# Designing a minibinder for a Paracoccaceae CdiI immunity protein

The target is a CdiI immunity protein domain-containing protein from Paracoccaceae.

Target sequence: MNRAEYEKQMISAAILVFMGYLSHESRLCPALLEDHVDAETGEVFPHGWMARVTDAFCAGRLNQTERDTLLHEAEKHLKPEDDSLSNLIAVSFVENLPPPQEQGYKLIAGYPALLRQYAIVFGTR

Starting binder: MDVEELLAKLNTPYMYARLRYRPARGKYVAKIYIGEKGSEKYYKIRVSSSDLDELREKVLERLSEVLEEMSEEFREYVEELVQ

Structure prediction before any mutation:
């Protein structure tokens, strides 16, 4: 079967491993994942989940261990290449951070790849 | 239907919609992520306005544009939610 513009894009294993690690090992609230799981099929919506996790992070609803694990894993997997996991982090985590007027860069202080992406998204240096 | 009710109807396992107020600029911001079943494919809507009626119109306009890129089954599903 030839690939077409309308071909369904399978969720990459890297995204699934990342989601599973953060949801189970970091103990991010399971309800955040459950809101984006189809109860009939078990299929997940990674971008909705990542955005919801980011909202919890920005609202101060994650404890220190959860924040550190999230930031470490996001920094580790954010790359300049156009891969699915890196794109998930760039689009659904970094882009959902508070803007520079609200000092969103402070939430990711000490994470150079995240800060680089933040500068790209918001046009800061 | 007001924009808050509209966005609430868009919260499903395949969509994440929320409204945020930015008091420093006096603006409401609507953010909507829309995914396709079993896929990494996604669409993103981000609009802002100081007026909630204008924000609703911007949401509907962007949603209409995005729906043209979806499968017919999903498009019909979303149209039923917001009619």
């Amino acid at each position: 079967m030839n690939r077409a513009e309308y071909e369904k894009q399978m969720i990459s294993a890297a995204i699934l491993v990342f989601m599973g690690y953060l949801s189970h090992e970091s103990r991010l609230c399971p309800a955040l994942l459950e809101d984006h799981v189809d109860a009939e099929t078990g299929e997940v919506f990674p971008h909705g989940w990542m955005a919801r996790v980011t909202d919890a992070f920005c609202a101060g609803r994650l404890n220190q261990t959860e924040r550190d694990t999230l930031l470490h894993e996001a920094e580790k997997h954010l790359k300049p290449e156009d891969d699915s996991l890196s794109n998930l982090i760039a689009v659904s985590f970094v882009e959902n951070l508070p803007p520079p007027q609200e000092q969103g860069y402070k939430l990711i202080a000490g994470y150079p790849a995240l800060l680089r992406q933040y500068a790209i998204v918001f046009g800061t240096r | 239907m007001d924009v808050e009710e509209l966005l609430a109807k868009l919260n499903t396992p395949y969509m994440y919609a929320r409204l945020r107020y930015r008091p420093a600029r006096g603006k409401y911001v609507a953010k909507i992520y829309i995914g396709e079943k079993g896929s990494e494919k996604y669409y993103k809507i981000r609009v802002s306005s100081s007026d909630l009626d204008e924000l609703r119109e911007k949401v509907l306009e962007r949603l209409s544009e995005v729906l043209e890129e979806m499968s017919e089954e999903f498009r019909e599903y979303v149209e039923e939610l917001v009619q």

All structures and binding outcomes here come from computation, not from measurement.

## The binder's strands and neighboring loops

Binder Glu40, on strand 3, hydrogen-bonds to target Gln9, Ser12 and Ser84 and rests against Met10, Ile11, Ser12 and Ile15. If the baseline (the best design so far, here the starting one) acquires E40R, which way does binding move?

Prediction: Sharply downward, most likely. The variant has no reliable bound arrangement and is discarded. A longer, positively charged side chain may fit poorly into this part of the target.

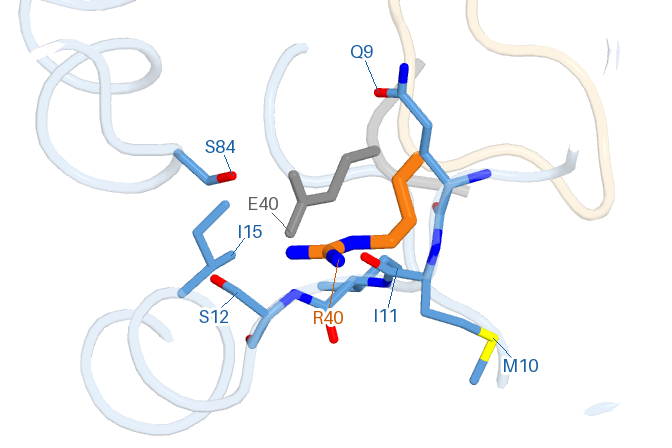
E40R overlaid on the baseline's pose near target Gln9, Ser12 and Ser84, with the old side chain gray, the new one orange and target residues blue. Only one of the repeated predictions is pictured each time, with dashes for its possible hydrogen bonds; the text goes by what most predictions agree on, which may be fewer bonds.

Binder Lys31, on strand 2, hydrogen-bonds to target Asn96. Would K31R be a step backward?

Prediction: No, more like standing still. Arginine only grazes target Glu95 and Asn96, while binder Pro13 picks up contact with target Asp38. The lysine's hydrogen bond seems to contribute little, though Lys31 stays.

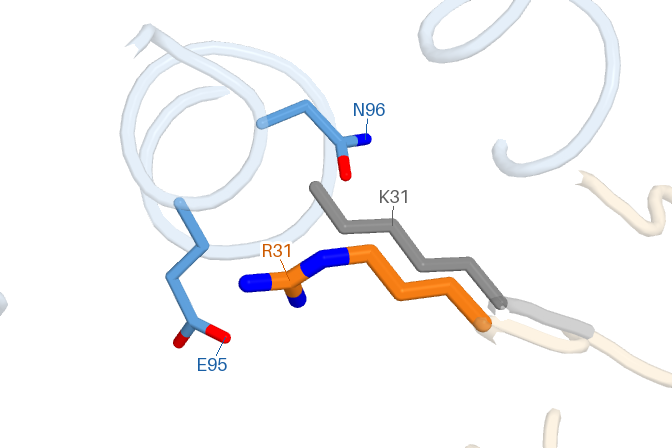
K31R beside target Glu95 and Asn96.

Binder Arg25 sits in a loop and just brushes target Gln101. Does R25L compromise recognition of the target?

Prediction: No, recognition is expected to improve, and R25L enters the baseline. Leucine makes no consistent contact with the target in this variant, so the contacts do not explain the gain.

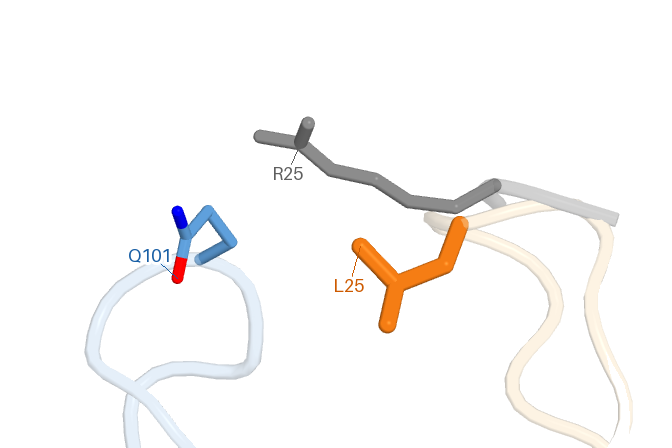
R25L near target Gln101.

Binder Gly35, on strand 2, lies in faint contact with target Phe45. After G35I, does the binder bind more or less avidly?

Prediction: Far less avidly, it seems. No convincing complex emerges, and Gly35 stays. Glycine has no side chain, so a branched isoleucine may crowd the target or strain the binder's backbone.

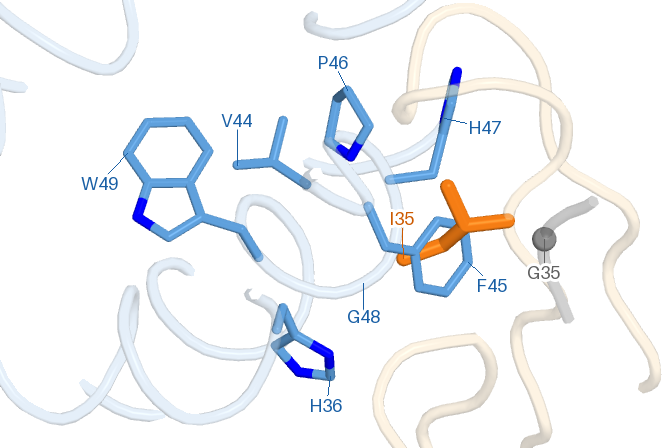
G35I overlaid on the baseline's pose near target Phe45, His47 and Gly48.

## Around target Ser12, His36 and Asp38

Binder Pro13, in a loop, touches target His36, Val37 and Asp38, with a backbone hydrogen bond to His36. Binder Tyr16, on strand 1, lies against target His36, Ala51, Arg52 and Asp55 and hydrogen-bonds to Asp55. Binder Glu40 still meets the target around Ser12. Does the P13W/Y16W/E40K variant retain less affinity than the baseline?

Prediction: Yes, it is computed to retain far less, and its placement on the target is uncertain. All three substitutions are dropped. Lys40 echoes the positive charge of E40R, but either bulky tryptophan could also be responsible.

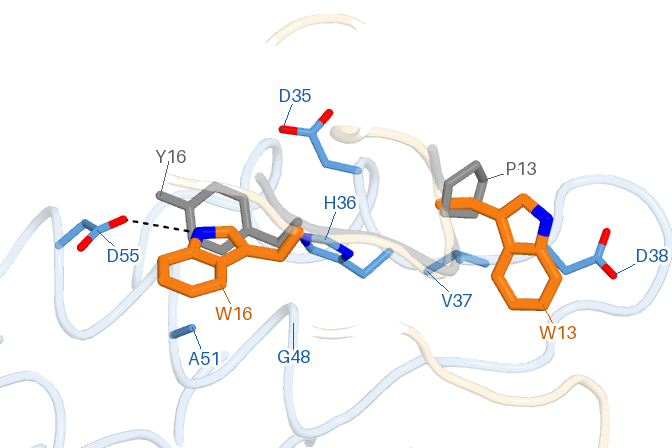
Y16W and P13W near target His36, Asp38, Ala51 and Asp55.

Binder Glu40 hydrogen-bonds to target Gln9, Ser12 and Ser84. How does E40Q, which keeps the size but removes the charge, change affinity?

Prediction: It probably leaves affinity unchanged, and it is not adopted. Glutamine touches target Ile11 and Ser12 and bonds to the Lys8 backbone. Glutamate's hydrogen bonds disappear, as does that of binder Ser39 to target Gln9, while binder Tyr14 and Lys44 gain packing. The negative charge appears dispensable.

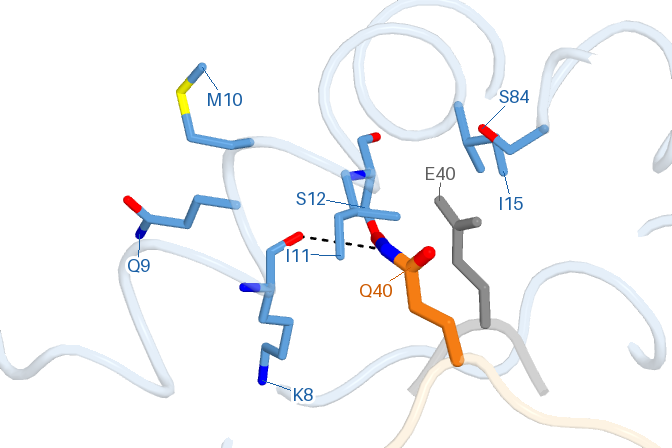
E40Q among target Lys8, Gln9, Ile11, Ser12 and Ser84.

Binder Lys37, in a loop, leans against target Glu43. If the baseline acquires K37E, which way does binding move?

Prediction: Downward, most likely, so Lys37 stays. Glutamate still touches target Glu43 and gains a backbone hydrogen bond to Lys8, but it brings negative charge close to Asp38. Binder Tyr14 also loses its bond to target Glu43. Repulsion from this acidic target loop is a plausible cause.

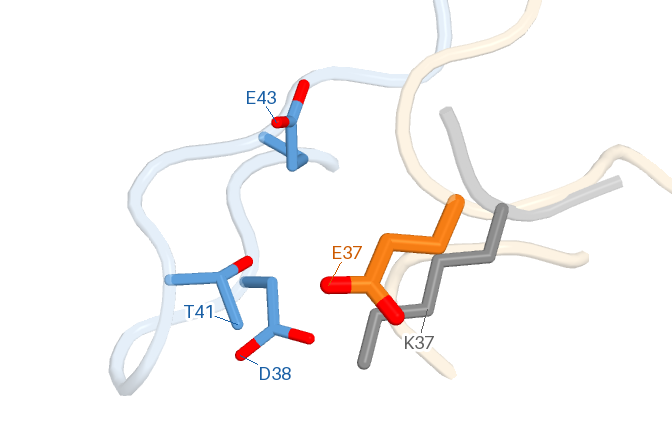
K37E beside target Asp38, Thr41 and Glu43.

Binder Pro13 contacts target His36 through Asp38, binder Met15 on strand 1 skims target His36 and Phe45, and binder Lys37 rests on target Glu43. Would P13I/M15F/K37P be a step backward?

Prediction: Yes, modelled binding worsens, and the set is dropped. Ile13 keeps the backbone bond to target His36 and reaches Asp35, but Phe15 and Pro37 hardly engage the target. Binder Tyr14 and Tyr16 lose packing against target Asp38 and His36, respectively, and binder Arg18 sits near the like-charged target Arg52. Moving a rigid proline from one loop to another may shift the interface, though no substitution can be singled out.

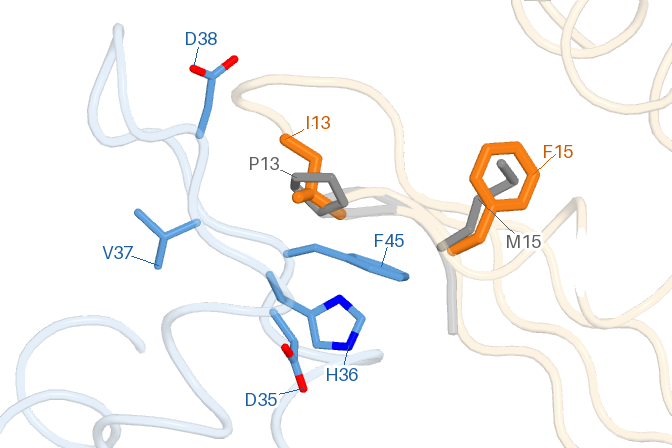
P13I and M15F near target Asp35, His36, Asp38 and Phe45.

## The binder's sheet, facing target Phe45 and Asp55

Binder Ile34, on strand 2, has only glancing contact with target Phe45. Does I34K compromise recognition?

Prediction: Yes, recognition is predicted to suffer severely, with no dependable binding mode. Ile34 stays. So slight a contact cannot explain the loss. The isoleucine may instead support the binder's own fold, where a charge would be unwelcome.

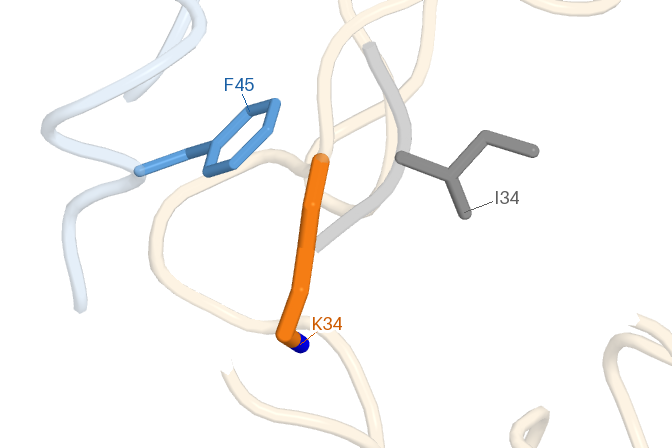
I34K overlaid on the baseline's pose near target Phe45.

Binder Arg18, on strand 1, forms a salt bridge with target Asp55 and a hydrogen bond with Asn96. After R18M, does the binder bind more or less avidly?

Prediction: Less avidly, it seems, and Arg18 is retained. Methionine scarcely reaches target Asp55 and makes neither polar interaction. New hydrogen bonds from binder Asn11 to target Arg52 and from binder Ala24 to target Glu102 do not compensate, suggesting that Asp55 benefits from a positive partner.

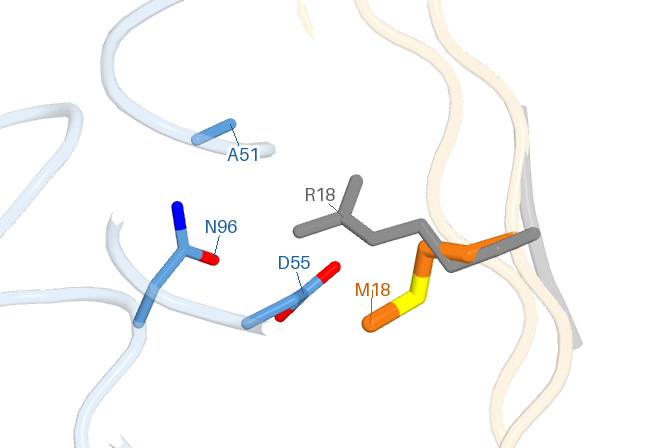
R18M near target Ala51, Asp55 and Asn96.

Binder Tyr16 spans target His36, Ala51, Arg52 and Asp55, hydrogen-bonding to the last. Does the Y16V variant retain less affinity than the baseline?

Prediction: Yes, it is expected to retain less, so Tyr16 stays. Valine touches only target Gly48 and Arg52. It probably lacks both the broad ring that covers this helical surface and the hydroxyl that reaches Asp55.

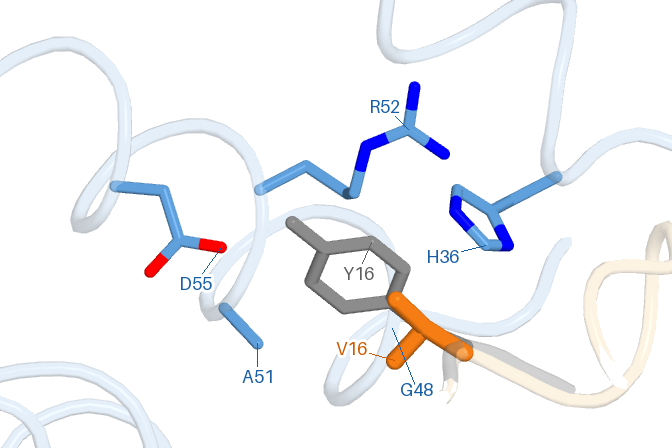
Y16V among target His36, Gly48, Ala51, Arg52 and Asp55.

## The rim of the interface and the middle strand

Binder Glu40 packs against target Met10, Ile11 and Ile15 and hydrogen-bonds to Gln9, Ser12 and Ser84. How does E40G change affinity?

Prediction: It probably raises affinity, and E40G joins R25L in the baseline. Glycine barely reaches target Gln9, and binder Tyr14 and Ser39 lose hydrogen bonds, but binder Lys37 gains a salt bridge with target Asp38. Removing the side chain may let the neighboring loop settle more favorably. Glutamate's extensive contacts were apparently a poor guide to its worth.

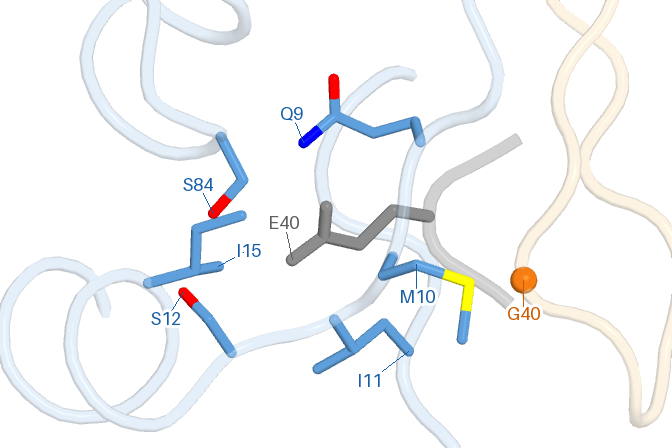
E40G near target Gln9, Ile11, Ser12 and Ser84.

Binder Tyr14, in a loop, touches and hydrogen-bonds to target Asp38. Binder Arg22, on strand 1, forms a salt bridge with target Glu102, and binder Ala24, in the following loop, touches target Gln101 and Glu102. If the baseline acquires Y14F/R22Y/A24V, which way does binding move?

Prediction: Upward, most likely, and all three are carried forward. Phe14 nestles against target Asp38, Glu43, Val44 and Phe45, while Tyr22 lies on Pro98, Pro99 and Glu102. Val24 keeps alanine's contacts, and both its backbone and that of binder Leu25 hydrogen-bond to target Glu102. Broader packing may outweigh the lost polar contacts, including the bond from binder Arg18 to target Asn96, but the credit belongs to the set.

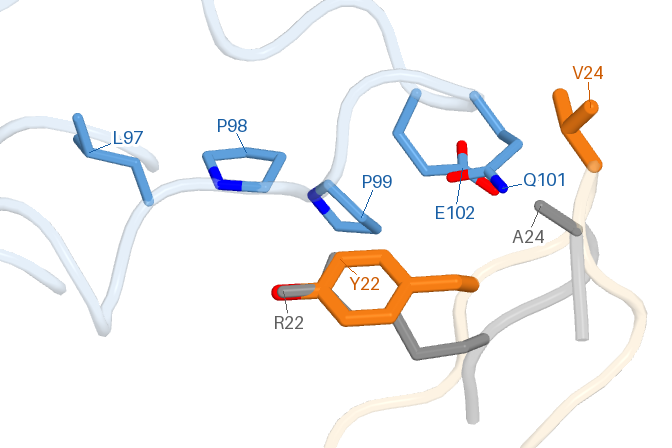
R22Y and A24V beside target Pro98, Pro99, Gln101 and Glu102.

Binder Tyr33, on strand 2, packs against target Phe45, Ala51, Ser92 and Asn96 and hydrogen-bonds to Asn96 and the Val91 backbone. Would Y33R be a step backward?

Prediction: Yes, a large one in the model, which finds no credible way to place the binder. Tyr33 stays. A flexible, charged arginine probably cannot replace a ring that fills this partly nonpolar site while positioning a hydroxyl for hydrogen bonding.

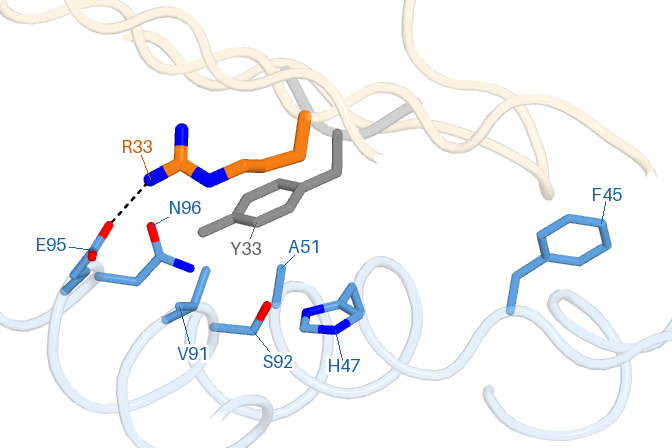
Y33R near target Phe45, Ala51, Val91, Ser92 and Asn96.

Binder Tyr22 covers target Pro98, Pro99 and Glu102. Does Y22W compromise recognition?

Prediction: No, computed recognition is essentially unaffected, and Tyr22 remains. Tryptophan covers the same residues, with small gains and losses elsewhere. Aromatic rings often stack well on prolines, and either ring seems sufficient here.

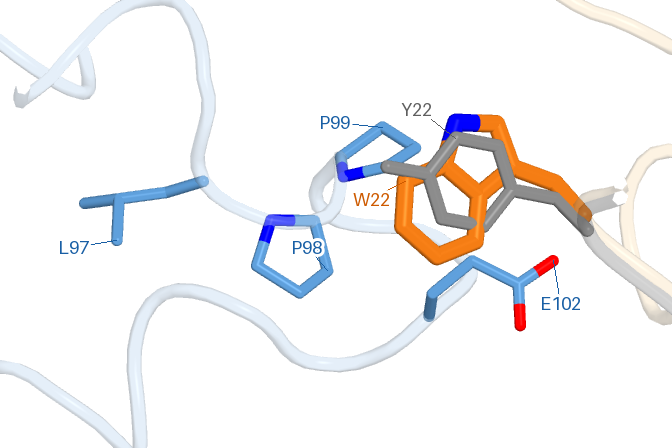
Y22W against target Pro98, Pro99 and Glu102.

Binder Phe14 touches target Asp38 and Glu43 through Phe45, binder Val24 meets target Gln101 and Glu102, and binder Gly40 grazes target Gln9. After F14Y/V24A/G40F, does the binder bind more or less avidly?

Prediction: Much less avidly, it seems, and none of these is kept. Tyr14 hydrogen-bonds to target Asp38 and Glu43 but leaves Val44 and Phe45. Ala24 stops packing against target Glu102, binder Leu25 loses its backbone bond there, and Phe40 touches target Lys8. Undoing earlier packing and adding bulk at position 40 could both contribute, but their effects cannot be separated.

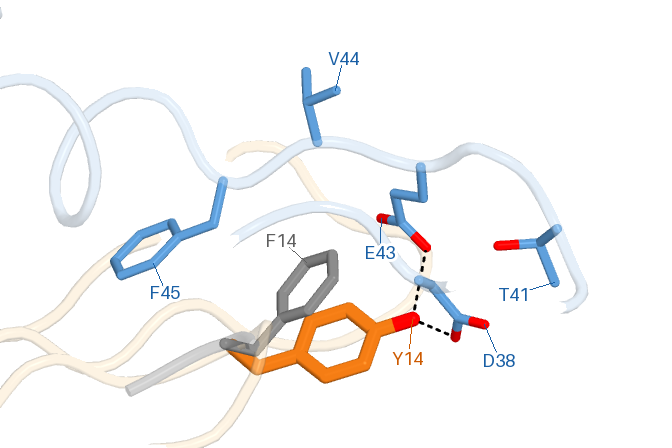
F14Y beside target Asp38, Glu43, Val44 and Phe45.

Binder Leu25 now rests on target Gln101 and bonds to Glu102 through its backbone. Does the L25M variant retain less affinity than the baseline?

Prediction: No, it is expected to retain about the same, so Leu25 stays. Methionine keeps those contacts and also reaches target Pro99. The backbone bond is available to either residue, which may explain why they are interchangeable.

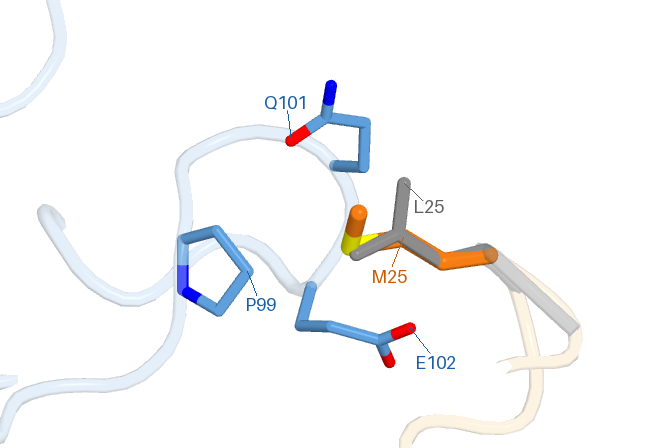
L25M near target Pro99, Gln101 and Glu102.

## The complete interface

The best design carries Y14F/R22Y/A24V/R25L/E40G. It is predicted to bind far better than the starting binder, with a confidently modelled interface.

Final binder: MDVEELLAKLNTPFMYARLRYYPVLGKYVAKIYIGEKGSGKYYKIRVSSSDLDELREKVLERLSEVLEEMSEEFREYVEELVQ

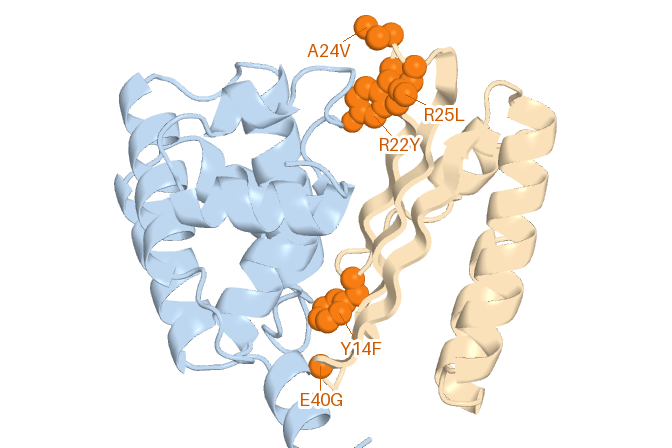
The whole final complex, with the target pale blue, the binder pale orange and side chains that differ from the start shown as orange spheres.

At the center, the predictions favor tyrosines at binder positions 16 and 33, combining ring packing with hydrogen bonds to target Asp55 and to Val91 and Asn96, respectively. They also favor positive partners for the target's acids: binder Arg18 for Asp55 and binder Lys37 for Asp38. Binder Tyr42 and Lys44 add contacts around target Val91, though neither is varied here.

At the rim, the predictions favor a combination of binder Phe14 against target Val44 and Phe45, tyrosine or tryptophan at 22 over the target's prolines, and Val24 beside target Glu102. Leucine or methionine suits binder position 25, and glycine does best at 40.

The predictions argue against bulk at binder Gly35, positive charge in place of Ile34 or Tyr33, an acid at 37, valine at 16 and loss of the Arg18 salt bridge. Arginine at binder position 40 is also disfavored, with lysine and phenylalanine suspect there but seen only in combinations.